# Side-chain preferences of a minibinder against ribonuclease HII

## The target and its site

Bacterial ribonuclease HII is an enzyme that cleaves the RNA strand of RNA–DNA hybrids. The site considered here lay mainly along one of its helices and extended onto a neighbouring strand and the surrounding loops and helices.

Target sequence: MKKNFRSFEEKWWSKNHYLIAGVDEAGRGPVAGPVVSAAVIFPDNISIDGIDDSKELTPEEREELFQIIMEKALAVGVAYTDNVVIDKINILQATYLTMKRALAKLKILPDVVLVDGYPIPDLVLKQESIIKGDSKSISIAAASIVAKVHRDRIMEFYGMEYPEYNFETNKGYATPKHIEIIIKKGPCEIHRKTFAPVKEIIKKVFGDKI

Starting minibinder, 76 residues: MSIEKSKKLFKEFIREFRPDLGDEELDKMFELLRKNPEIAKLFVKVLMSYFGGGSKEEVNKLFNDLMKLFIKALKQ

The two are predicted to dock like this:
Amino acid sequence: MKKNFRSFEEKWWSKNHYLIAGVDEAGRGPVAGPVVSAAVIFPDNISIDGIDDSKELTPEEREELFQIIMEKALAVGVAYTDNVVIDKINILQATYLTMKRALAKLKILPDVVLVDGYPIPDLVLKQESIIKGDSKSISIAAASIVAKVHRDRIMEFYGMEYPEYNFETNKGYATPKHIEIIIKKGPCEIHRKTFAPVKEIIKKVFGDKI
Amino acid sequence: MSIEKSKKLFKEFIREFRPDLGDEELDKMFELLRKNPEIAKLFVKVLMSYFGGGSKEEVNKLFNDLMKLFIKALKQ
Repeated sequence: MKKNFRSFEEKWWSKNHYLIAGVDEAGRGPVAGPVVSAAVIFPDNISIDGIDDSKELTPEEREELFQIIMEKALAVGVAYTDNVVIDKINILQATYLTMKRALAKLKILPDVVLVDGYPIPDLVLKQESIIKGDSKSISIAAASIVAKVHRDRIMEFYGMEYPEYNFETNKGYATPKHIEIIIKKGPCEIHRKTFAPVKEIIKKVFGDKI
Repeated sequence: MSIEKSKKLFKEFIREFRPDLGDEELDKMFELLRKNPEIAKLFVKVLMSYFGGGSKEEVNKLFNDLMKLFIKALKQ
């Protein structure tokens, strides 16, 4: 038996709160590129086959679900925060900023926000945080998919701008090959210079050359 | 395969601003983007502004600059 992926939504529906926004982000771990957040509002009684398997989706399955989400959602908001801001305010604060911006892009004001992980600080909207919410809430699972698709696409375009770094494949993650490229060529403009191992590579390379 | 998904996203995004452009024109523009890092750089700036809190005026200016690059590249 699959989990009831609407139990959190059904709880709030039973309290006459019908406009539920699920919120999640993509891109906290990579050493290059933006963090992306999405907010998704569905109508009541929403059902999407296969969305409860979101963590084990192939790229093709994720793309199919992305199209269904965009068709069935009442509202979708998406926001990006670049590596410069991430380096300035850290990844945690950049993630929260991006979530607030994604919510602000919704064309419909939600009654309740369901957010993956921990509460968004200083949010005036009513919210419920859900640990591993993308595996427990259809609204958060949809937000997770939307954020991931958007982030993968921006990283593919960054791969066209910076072809030497293989961003279209590594999506900015610190794979062994990506690290090797950074050591040989240095970081590019979209690398998160405060993240390990980029920070350590900069210190070692510049310390030797300066 | 991943290139077809990138092309689909590119075409859909450009149509938000230029719904008059057909598939043949958009396919040519995508090929120019793939071959020209300076065009890719400006396209990414448009995306980052659009999704990153840029004003409507800023986004439109960057988009118009992008279209000028495409027109210039198509003339060569």

The binder's first three helices met the target's helical segment from Val149 to Glu161, and the end of binder helix 3 reached the target strand from Val78 to Tyr80. Each design was made by editing the incumbent, the best design up to that point, and was compared with it. All structures and changes in binding were computed, not measured in the laboratory.

## The contacts of binder helices 2 and 3

The model suggested that F30I, in helix 2, left affinity lower than before. Binder Phe30 had rested against target Met160, whereas isoleucine made no lasting contact, and binder Leu33 also lost target Phe157. The shorter, branched side chain probably could not reach as far as the ring. The starting design remained the incumbent.

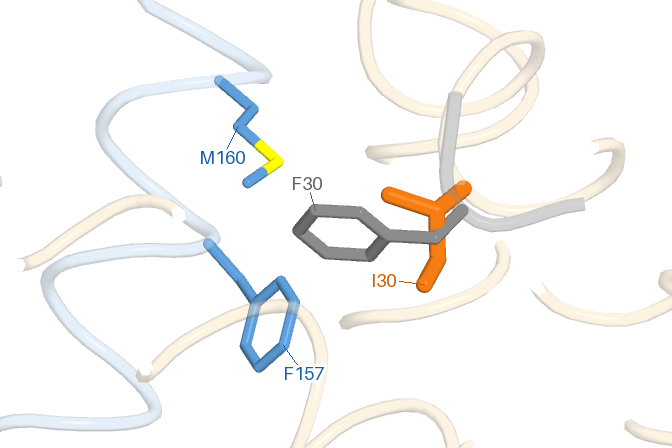
F30I beside target Phe157 and Met160, with the old side chain in gray, the new one in orange and target residues in blue. Dashes in these pictures mark polar contacts in a single prediction; the text counts only contacts that most of the models share.

In terms of predicted binding, M48W in helix 3 was a large step backward. Binder Met48 had nestled among target Pro34, Tyr80, Asp82 and Ile154. With tryptophan, the binder could not be placed reliably, so no new contacts could be read. A rigid indole may have been too bulky for a recess that accepted flexible methionine.

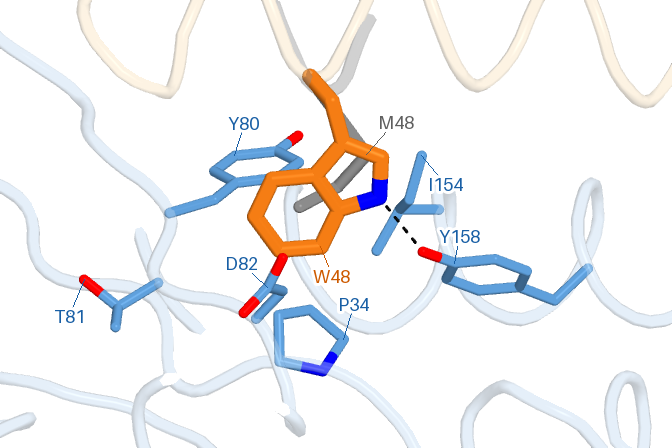
M48W with target Pro34, Tyr80, Thr81, Asp82, Ile154 and Tyr158.

According to the structural model, F30K together with V44F greatly decreased binding. Binder Phe30 had contacted target Met160, and Val44 in helix 3 had sat against target Ile154, Phe157 and Tyr158. The edited binder had no dependable placement. A charge at one nonpolar contact and crowding at another were both plausible causes, but the design did not separate them.

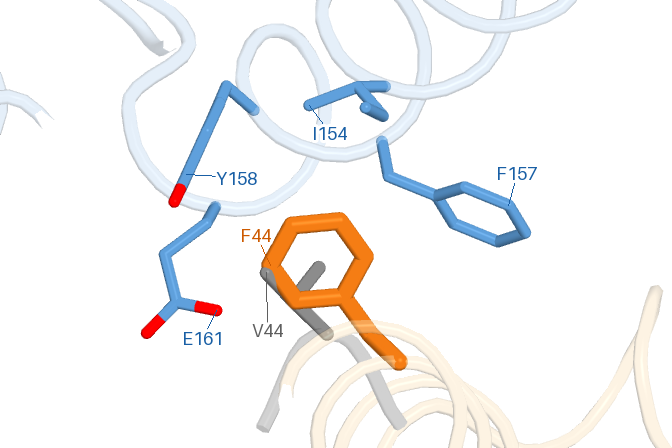
V44F with target Ile154, Phe157, Tyr158 and Glu161.

Adding A40M to helix 3 was expected to make little difference to binding. Methionine kept the alanine's contacts with target Met160 and Glu161 and also reached target Phe157. However, binder Phe10 and Leu33 lost that ring, and binder Phe30 lost target Met160. The larger side chain seemed merely to trade contacts with its neighbours, and it was not retained.

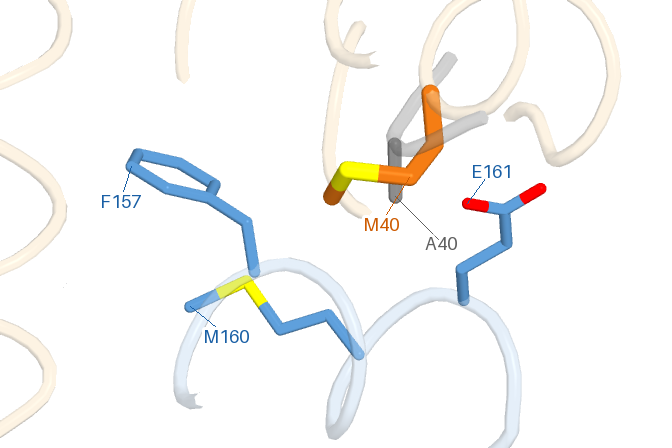
A40M with target Phe157, Met160 and Glu161.

For F51V with G52Y, at the end of helix 3, the prediction was a large loss of affinity. Binder Phe51 had lain against target Val78, Tyr80 and His150 and shared a backbone-to-backbone hydrogen bond with Tyr80; valine kept only His150. The new tyrosine touched target Ala79 and Tyr80, and its backbone bonded to target Lys105, whereas the glycine's had bonded to target Arg101. Binder Leu47, Met48 and Tyr50 also lost interactions, suggesting that the paired edits had unseated this end of the helix.

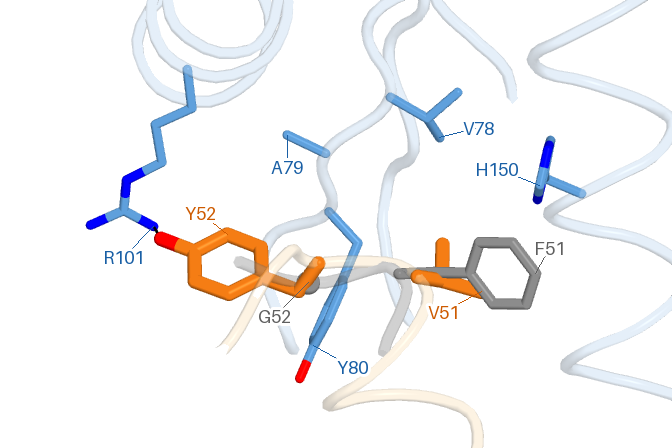
G52Y and F51V, with the old binder laid onto the new pose, beside target Val78, Ala79, Tyr80, Arg101 and His150.

## Binder helix 1 and the margins of the interface

The model suggested that S6L, in helix 1, raised affinity. Serine had hydrogen-bonded to target Glu156 and touched target Phe157. Leucine gave up the bond and lay against both residues, while binder Phe10 lost its contact with Phe157. Covering nonpolar surface was probably worth more than a hydrogen bond for which water could compete. This design became the incumbent.

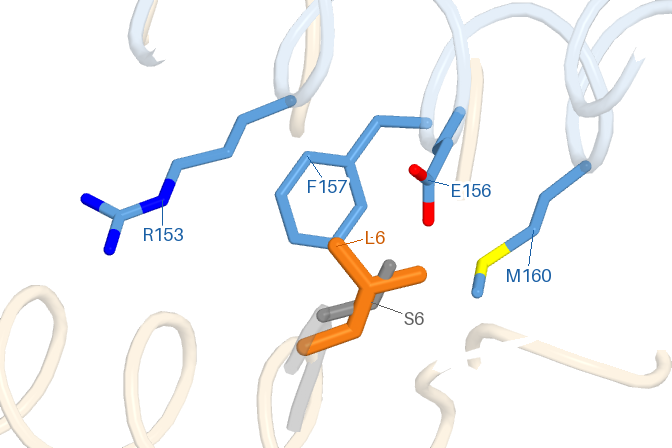
S6L with target Arg153, Glu156, Phe157 and Met160.

In terms of modelled binding, L6S combined with F63K was a step backward. The restored serine bonded to target Glu156 again, and binder Lys5 lost its contact with target Glu63. Binder position 63, in helix 4, had no persistent target contact with either side chain. Given the preceding design, removing leucine could have explained the decline, leaving the effect of F63K unresolved. Leu6 was kept.

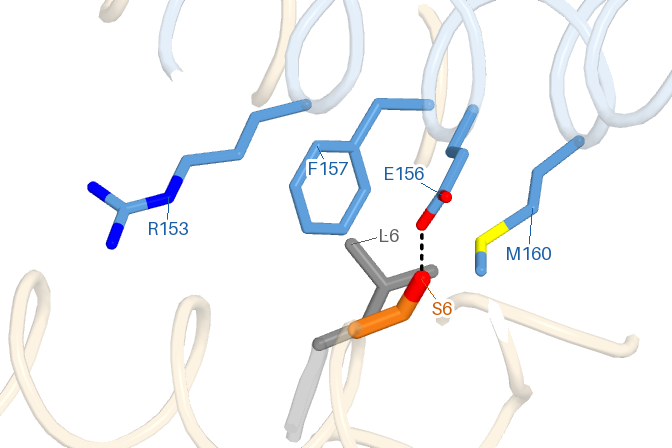
L6S with target Arg153, Glu156, Phe157 and Met160.

According to the structural model, L42Q left binding essentially unaffected. Although this position belonged to helix 3, neither leucine nor glutamine engaged the target steadily, which probably explained its tolerance of a polar group. Binder Leu9 lost contact with target Phe157 at no evident cost. The edit was not carried forward.

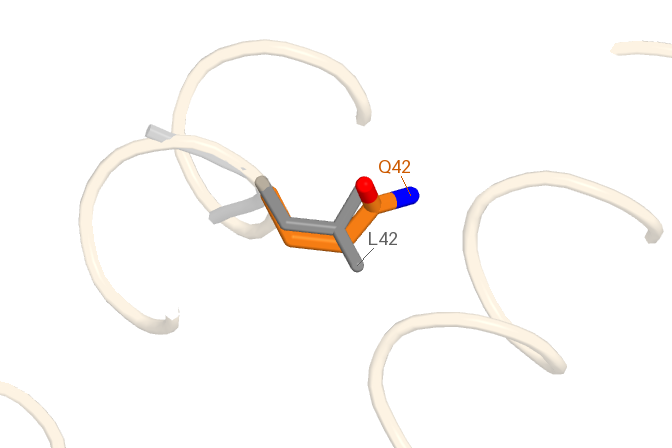
L42Q, with no target residue close enough to be drawn.

Adding K5S in helix 1 and L33V in helix 2 was expected to make binding tighter. Serine replaced the lysine's packing against target Glu63 with a hydrogen bond, while valine kept the leucine's contact with target Phe157 but released target Met160. Among other shifts, binder Met1 reached target Arg153, and target Phe157 gained binder Phe30 as a partner while losing binder Leu9. The smaller side chains may have let the helices settle more favourably, although neither edit could be credited alone. Both joined S6L in the new incumbent.

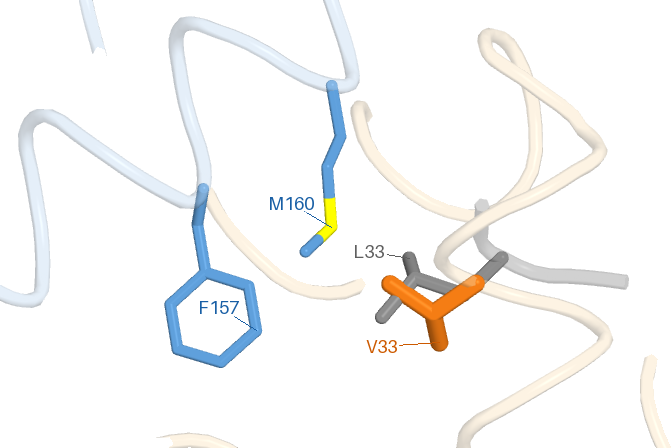
L33V with target Phe157 and Met160.

## Around target Met160 and Glu161

The model suggested that R34M, in helix 2, left affinity far lower than before. Methionine touched target Met160 just as arginine had, but binder Ala40 lost target Met160 and Glu161, while binder Phe51 gained target Ala79. The contact at the edited position did not explain so large an effect. Arginine's positive charge may have helped to hold the binder near this acidic stretch.

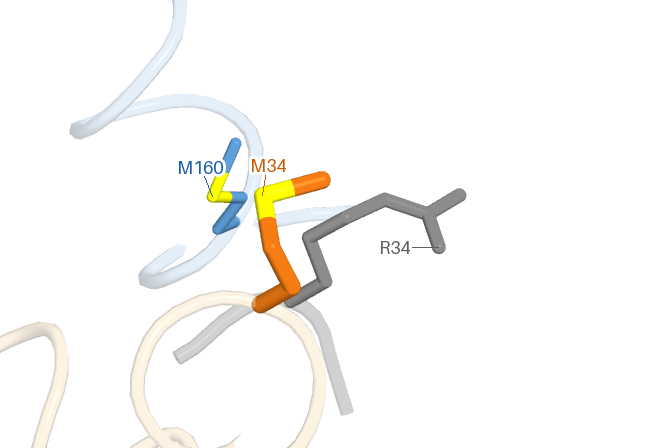
R34M with target Met160.

In terms of computed binding, R34H with K41Y fell far behind the incumbent. Histidine preserved the contact with target Met160, and tyrosine, in helix 3, preserved that with target Glu161. Binder Ala40 again lost both residues. New hydrogen bonds from binder Ser5 and Lys8 to target Arg153 and Gln67, respectively, did not compensate. Both edits removed a positive charge, consistent with an electrostatic explanation without establishing it.

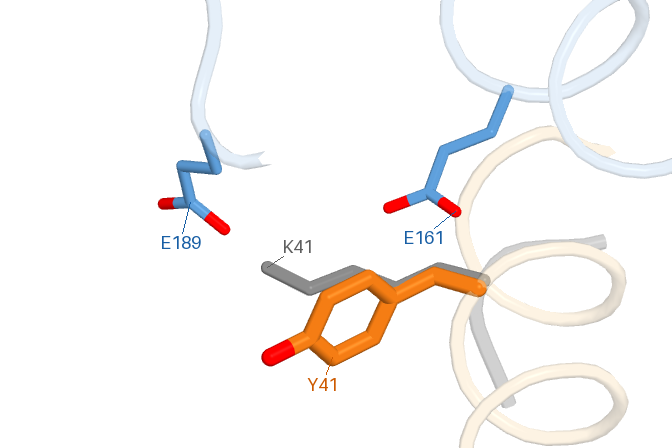
K41Y with target Glu161 and Glu189.

According to the structural model, V44H sharply decreased binding. Valine had fitted against target Ile154, Phe157 and Tyr158. Histidine kept the aromatic partners and formed hydrogen bonds to target Glu161 and the backbone of Phe157, but both it and binder Leu47 lost Ile154, and binder Ala40 lost target Met160. As with the earlier phenylalanine, a ring was probably too large here, and polar bonds did not appear to replace a close nonpolar fit.

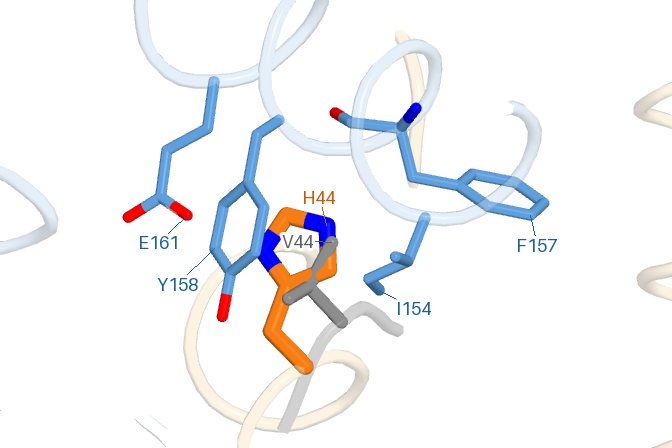
V44H with target Ile154, Phe157, Tyr158 and Glu161.

For A40L with F51V, the computed outcome was a large drop in affinity. Leucine retained the alanine's contacts with target Met160 and Glu161, while valine again held only target His150 and lost the strand. Binder Val33 and Val44 parted from target Phe157, and Val44 also from target Ile154. Because F51V recurred and A40M had been tolerated, suspicion fell on the missing ring, although F51V was never tested alone.

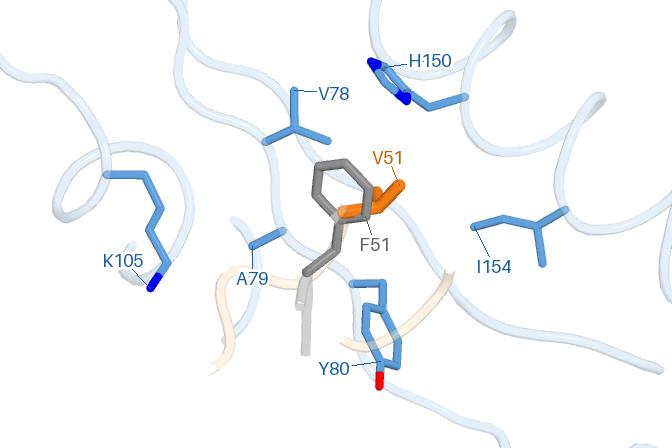
F51V with target Val78, Ala79, Tyr80, Lys105, His150 and Ile154.

## Along the target helix from Arg153 to Tyr158

The model suggested that L6F left affinity much lower. In the incumbent, binder Leu6 contacted target Arg153, Glu156 and Phe157; phenylalanine lost Phe157. Binder Met1, Phe30 and Arg34 also lost contacts, although binder Ser5 gained a hydrogen bond to target Arg153. Taken with the serine variants, this implied that position 6 suited a medium-sized aliphatic group and that a ring disturbed the surrounding fit.

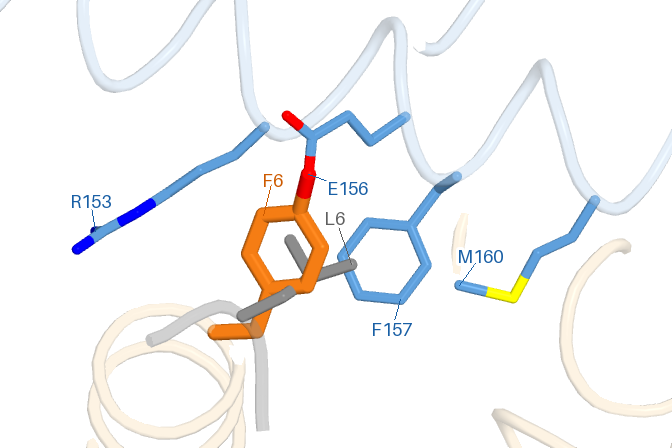
L6F with target Arg153, Glu156, Phe157 and Met160.

In terms of predicted binding, M48D was a major setback. Aspartate formed a hydrogen bond to target Tyr158 but surrendered the methionine's contacts with target Pro34, Tyr80, Asp82 and Ile154. A short carboxylate probably left the recess unfilled and may have been repelled by Asp82. Together with M48W, this pointed to a need for both suitable size and nonpolar character.

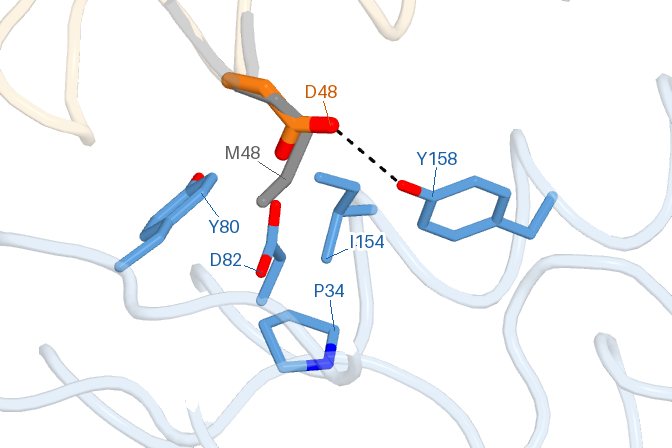
M48D with target Pro34, Tyr80, Asp82, Ile154 and Tyr158.

According to the structural model, L9F in helix 1 increased binding. The incumbent's leucine touched only target Arg153, whereas phenylalanine spanned target Arg153 and Phe157. Binder Lys8 also gained a hydrogen bond to target Gln67. An aromatic ring can pair with both a guanidinium group and another ring, which may explain its suitability here. The edit was retained.

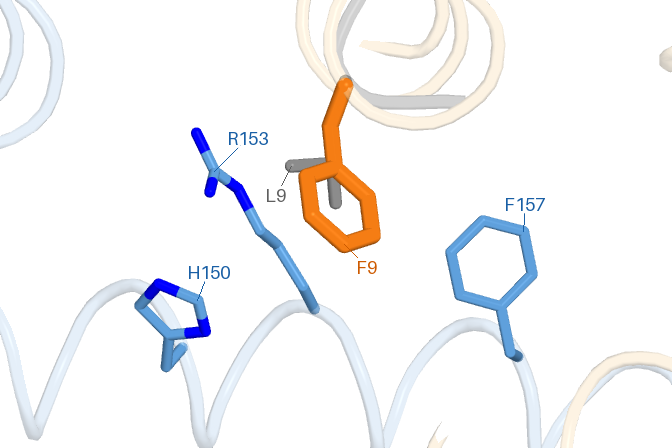
L9F with target His150, Arg153 and Phe157.

## The interface as a whole

The best design overall carried K5S, S6L, L9F and L33V. Its predicted binding was far better than that of the start, and its interface was modelled with confidence.

Final sequence: MSIESLKKFFKEFIREFRPDLGDEELDKMFELVRKNPEIAKLFVKVLMSYFGGGSKEEVNKLFNDLMKLFIKALKQ

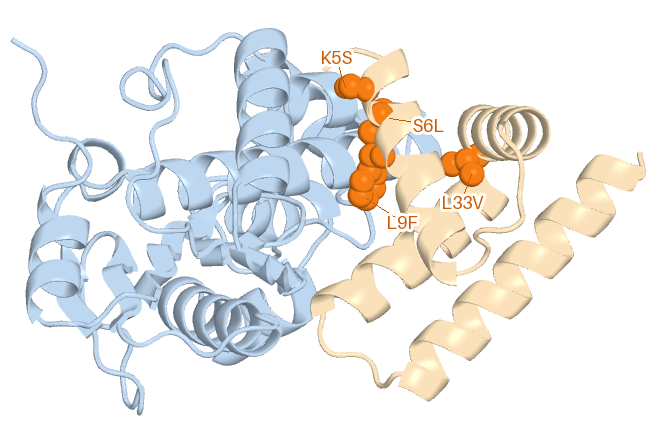
The final complex, with the target in pale blue, the binder in pale orange and side chains that differ from the start as orange spheres.

The predictions favoured a binder that surrounded target Phe157 with nonpolar side chains, here Leu6, Phe9, Phe30, Val33, Phe43, Val44 and Leu47. Shape mattered, with rings preferred at binder positions 9 and 30, leucine at 6 and compact valine at 44. Ser5 and Val33 were supported only as a pair. Toward the target strand, the predictions favoured flexible methionine at binder position 48 and, on the evidence of combined edits, phenylalanine at 51 followed by glycine. Near target Met160 and Glu161, they favoured keeping binder Arg34 and, less certainly, Lys41, while methionine at binder position 40 and glutamine at 42 were tolerated.

The predictions argued against rings at binder positions 6, 44 and 48, against shortening Phe30 or Phe51, and against exchanging a well-fitted nonpolar contact on the main target helix for a hydrogen bond.